Scientist: The target is a bacterial anti-sigma factor antagonist.

Target sequence: MHTRVNDNSTVGRVTKRRTATVGVEFEKVNRENVSVLKVTGNLDTSTAKLLKKALLDLVKEEHYNIVVDMRKVVQINYMGVGTLLERLRQVRKLSGDLKLAGLNQITRKALSMVGASKVFETYDSEEAAIASFTSREEHTKAVAGPLG

Starting binder: SDEEDIKLFYEIGKKIKKLDEYPQNKEGEKLKEEEIKELLNELEEKAPEIKNKKLVKFLANELFIRTDDDELSDSLAKIIEAQ

Colleague: All structures and binding effects here are predicted, not measured, and may be mistaken.

Scientist: Should I expect K57H in the binder to boost binding?

Colleague: No, expect about the same. K57, in the binder's third helix, rests against the target's Y78 and makes a hydrogen bond to it involving the backbone. Histidine only grazes that ring, so the lysine's contact seems dispensable. The starting design remains the reference.

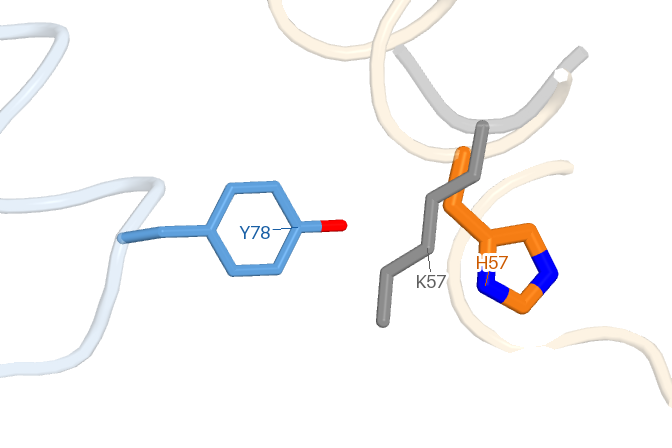
K57H beside the target's Y78, with the old side chain gray, the new one orange and target residues blue. Each close-up shows one of several predicted models, with close polar atoms joined by dashes; the discussion ignores those that don't recur across predictions.

Scientist: Is binding worse or better with R66N?

Colleague: Far worse, by prediction. R66, in the same helix, lies against the target's E86, though near the similarly charged R89. With asparagine, no reliable bound arrangement emerges. A long, positive side chain may matter beside that glutamate.

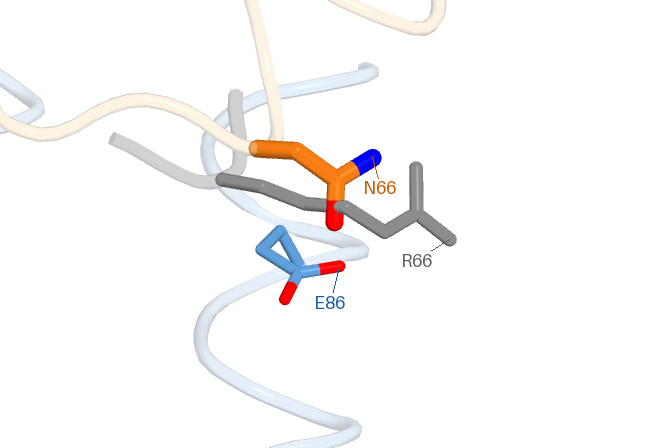
R66N near the target's E86.

Scientist: Is D68E an improvement or a regression?

Colleague: Neither; it is predicted to perform on par. The binder's loop residue D68 touches the target's L56 and forms salt bridges with K53 and K60. Glutamate keeps L56 and K60 but loses K53, as does the binder's D70, while R66 leaves the target's E86. Those contacts appear to count for little, and the reference stays.

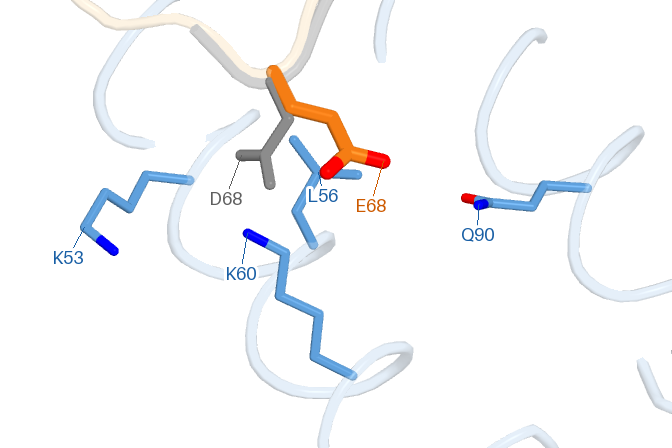
D68E among the target's K53, L56, K60 and Q90.

Scientist: Is Q24I/A77I going to bind worse?

Colleague: No, it is predicted to bind better, and it becomes the reference. In a binder loop, Q24 touches the target's L94, whereas isoleucine reaches K93 too. In the fourth helix, A77 only brushes the target's T45 and M79, while isoleucine settles against K49. Lysine's hydrocarbon stem offers a greasy surface, which may suit both substitutions, but I can't separate their effects. The gain comes although the binder's K57 stops packing against Y78 and D68 loses its bridge to K53.

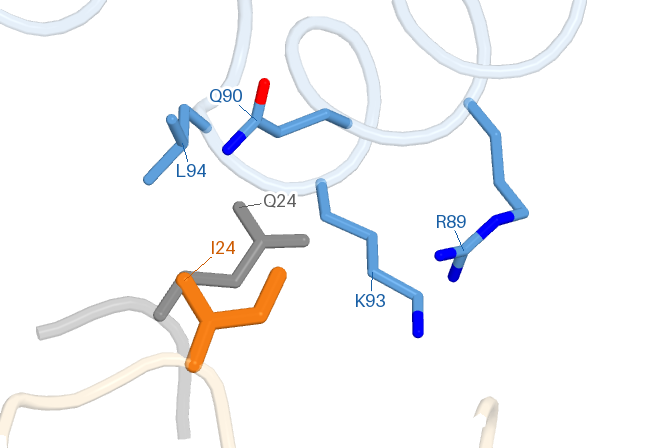
Q24I beside the target's R89, Q90, K93 and L94.

Scientist: Assuming S73N were built, would it beat the reference?

Colleague: Probably not; it is predicted to fall far short. S73, in the binder's fourth helix, touches the target's K49 and hydrogen-bonds to K52. Asparagine does the same, so the contacts don't explain the drop. Space may simply be tight.

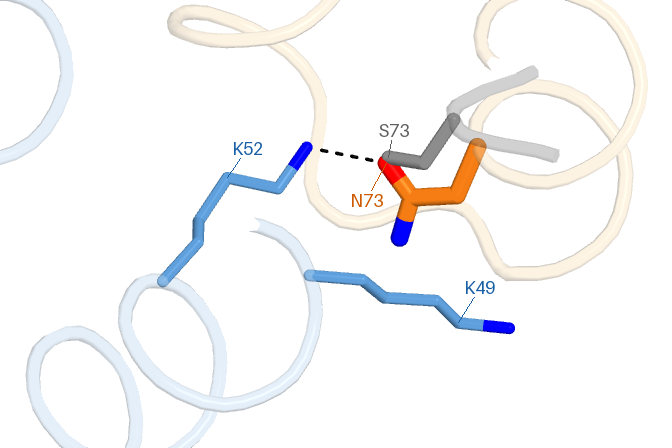
S73N beside the target's K49 and K52.

Scientist: Should I expect a boost from I77H/E81L?

Colleague: No, expect a steep decline. Histidine keeps isoleucine's contact with the target's K49 and adds a hydrogen bond to the backbone of T45. Further along the fourth helix, E81 rests on T45, but leucine hardly reaches it or S46. The binder's K32 and D68 gain salt bridges to E86 and R87, while its I65 leaves E86 and S73 loses its packing against K49. The new polar contacts may not repay the lost packing, though either substitution could be responsible.

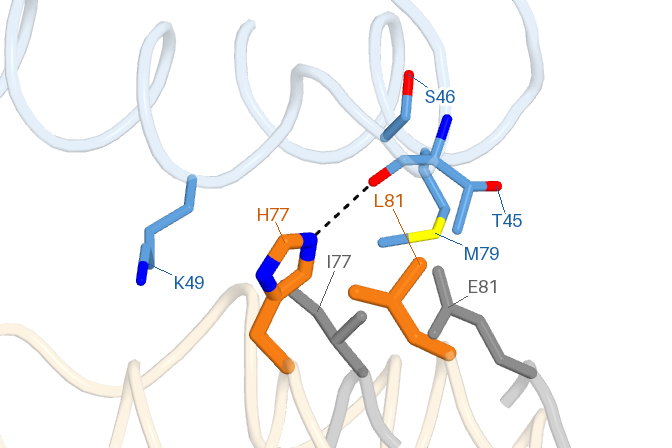
I77H/E81L with the target's T45, S46, K49 and M79.

Scientist: Is binding worse or better with D74F?

Colleague: Predicted to be worse. D74, also in the fourth helix, forms a salt bridge with the target's K49, and phenylalanine finds no lasting contact. This position seems to serve the lysine's charged tip, which favors an acid.

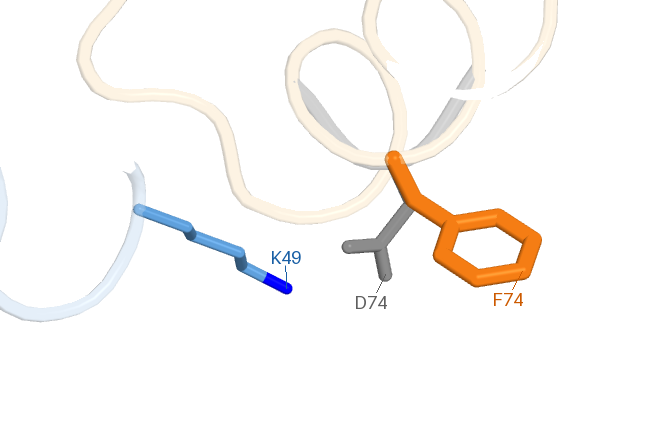
D74F near the target's K49.

Scientist: Does I24L improve on the reference, or regress?

Colleague: Neither; the prediction is about level. Both side chains lie against the target's K93 and L94, suggesting that this patch accepts either branching pattern. I24 stays.

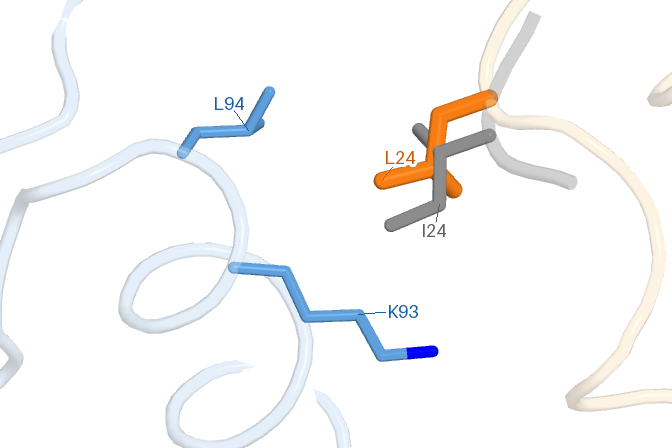
I24L against the target's K93 and L94.

Scientist: Is F64D going to bind worse?

Colleague: Yes, far worse in the prediction. F64, in the binder's third helix, nestles among the target's A48, K49, K52 and M79. Aspartate keeps the backbone hydrogen bond with K52 and adds a salt bridge to it, but gives up the ring's packing. The binder's S73 and E81 also lose their packing against K49 and T45. Despite the lysines, this spot seems to want a broad nonpolar surface.

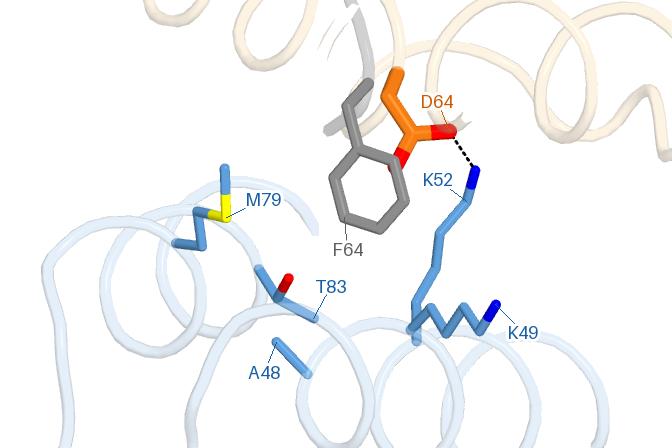
F64D among the target's A48, K49, K52, M79 and T83.

Scientist: If F64L/D74L were built, would it beat the reference?

Colleague: Probably not; it should fall far short, and the prediction finds no trustworthy placement on the target. The substitutions remove both the ring at the target's A48, K49, K52 and M79 and the acid paired with K49. Leucine may be too small to replace phenylalanine, but losing D74 could also contribute, as D74F suggests.

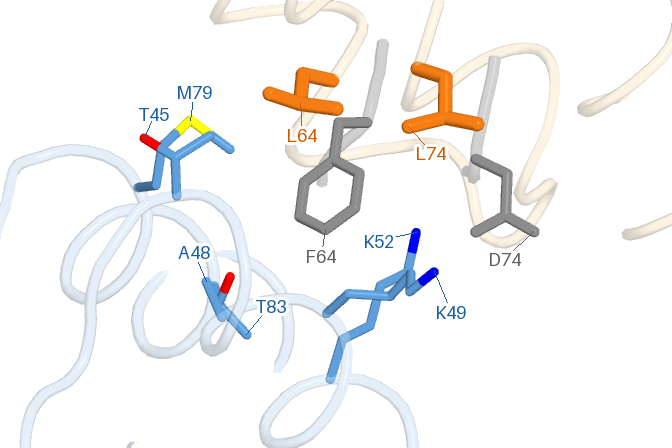
F64L/D74L with the target's T45, A48, K49, K52, M79 and T83.

Scientist: Should I expect F64Q/S73L to boost binding?

Colleague: No, expect a large decline, again without a dependable bound structure. Glutamine replaces the ring with a polar amide, and leucine lacks the hydroxyl that serine offers the target's K52. Both positions border K49 and K52, and either change could do the damage.

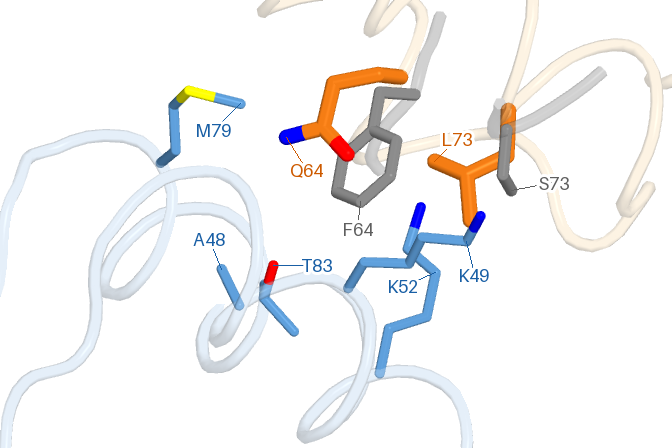
F64Q/S73L with the target's A48, K49, K52, M79 and T83.

Scientist: Is binding worse or better with N61F/I65N?

Colleague: Much worse, as modelled. Both sit in the binder's third helix. N61 touches the target's Y78 and M79, and phenylalanine adds G82. I65 covers G82, T83 and E86, but asparagine loses T83. The binder's D20 also stops packing against R89. Glycine leaves a shallow hollow that may suit isoleucine better than an amide, or the new ring may crowd it; the pair can't tell us which.

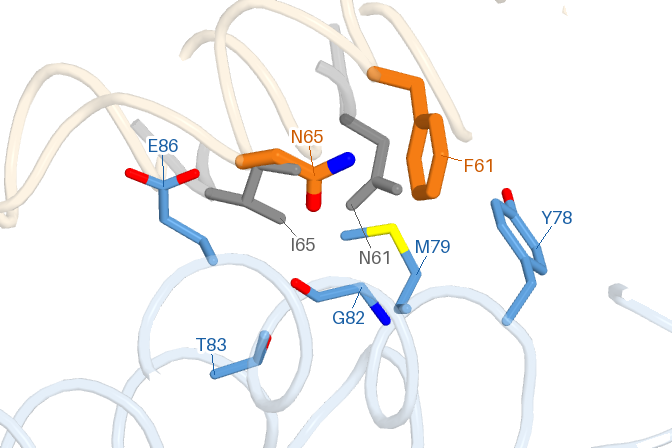
N61F/I65N along the target's Y78, M79, G82, T83 and E86.

Scientist: Is D68A an improvement or a regression?

Colleague: A predicted improvement, and the new reference. By now the binder's D68 lies against the target's L56 without a salt bridge, and alanine only skims that leucine. Contacts alone don't explain the gain. Removing an unpaired charge from beside a greasy residue may help, which fits glutamate having brought no benefit.

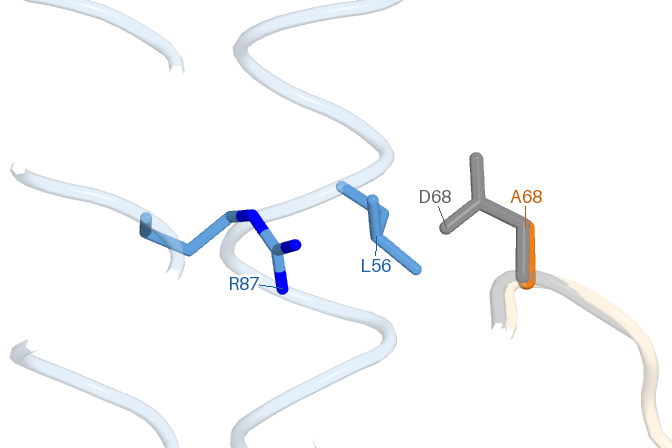
D68A near the target's L56 and R87.

Scientist: Is R66Q/S73H going to bind worse?

Colleague: Yes, predicted to be far worse, with no convincing bound arrangement. In the reference, the binder's R66 only grazes the target's E86, while S73 touches K49 and hydrogen-bonds to K52. Losing the positive charge or crowding the serine's place could each hurt, given how asparagine fares at either position.

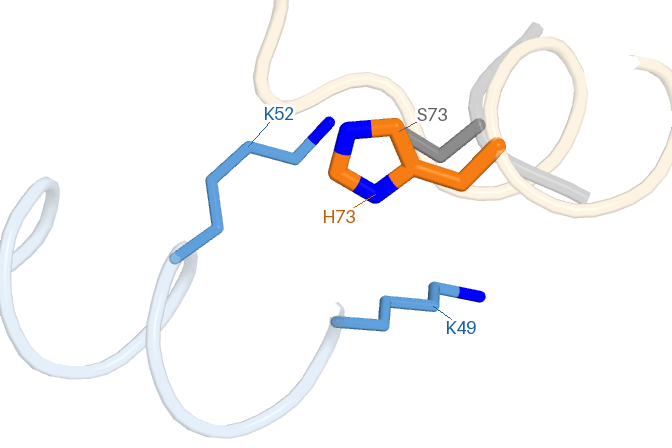
S73H beside the target's K49 and K52, with the variant laid onto the earlier design's pose.

Scientist: Assuming F64W were built, would it beat the reference?

Colleague: Probably not; they'd be about even. Tryptophan keeps phenylalanine's contacts and extends to the target's T83, but the binder's S73 loses hold of K49 and K52. The gain and loss may cancel. A larger aromatic seems tolerated, and F64 stays.

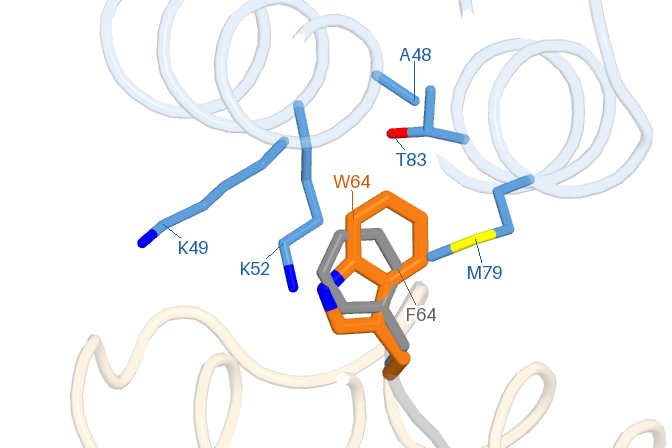
F64W among the target's A48, K49, K52, M79 and T83.

Scientist: Should I expect N61I to boost binding?

Colleague: Yes, a boost is likely, and this candidate becomes the reference. Isoleucine touches the target's Y78 and M79 just as asparagine does, but a hydrocarbon probably suits those largely nonpolar side chains better. The binder's F58 now rests on Y78, its E62 hydrogen-bonds to Y78, and its K32 pairs with E86, while I65 loses a backbone hydrogen bond with the target's R87.

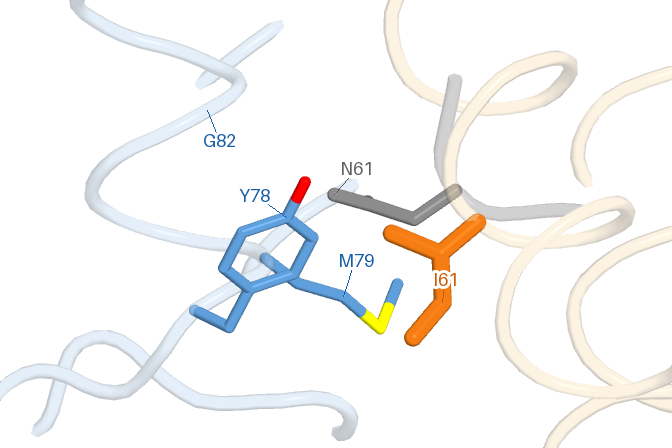
N61I beside the target's Y78, M79 and G82.

Scientist: Which design comes out best overall?

Colleague: The one carrying Q24I/N61I/D68A/A77I. It is predicted to bind far better than the start, with a confidently modelled interface.

Final binder: SDEEDIKLFYEIGKKIKKLDEYPINKEGEKLKEEEIKELLNELEEKAPEIKNKKLVKFLAIELFIRTADDELSDSLIKIIEAQ

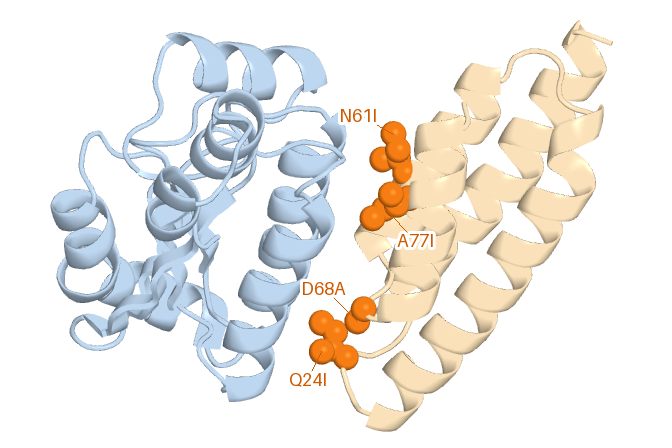
The final complex, with the target pale blue, the binder pale orange and side chains that differ from the start as orange spheres.

Scientist: So what does this target want from a binder?

Colleague: The predictions favor nonpolar packing on its helices, with a few well-placed polar partners. They favor an aromatic at binder position 64, among the target's A48, K49, K52 and M79, and isoleucine at 61 against Y78 and M79. Isoleucine or leucine suits 24, beside the target's K93 and L94. The best design also has isoleucine at 65 over G82 and at 77 against K49, and glutamate at 81 on T45, though none of these is tested alone.

Around the target's K49 and K52, the predictions favor a small serine at binder position 73 and an acid at 74. They also favor keeping arginine at 66, and alanine over an acid at 68. They argue against losing the ring at 64, enlarging 73, or removing the charge at 66 or 74. Nor is an added salt bridge expected to make up for lost packing.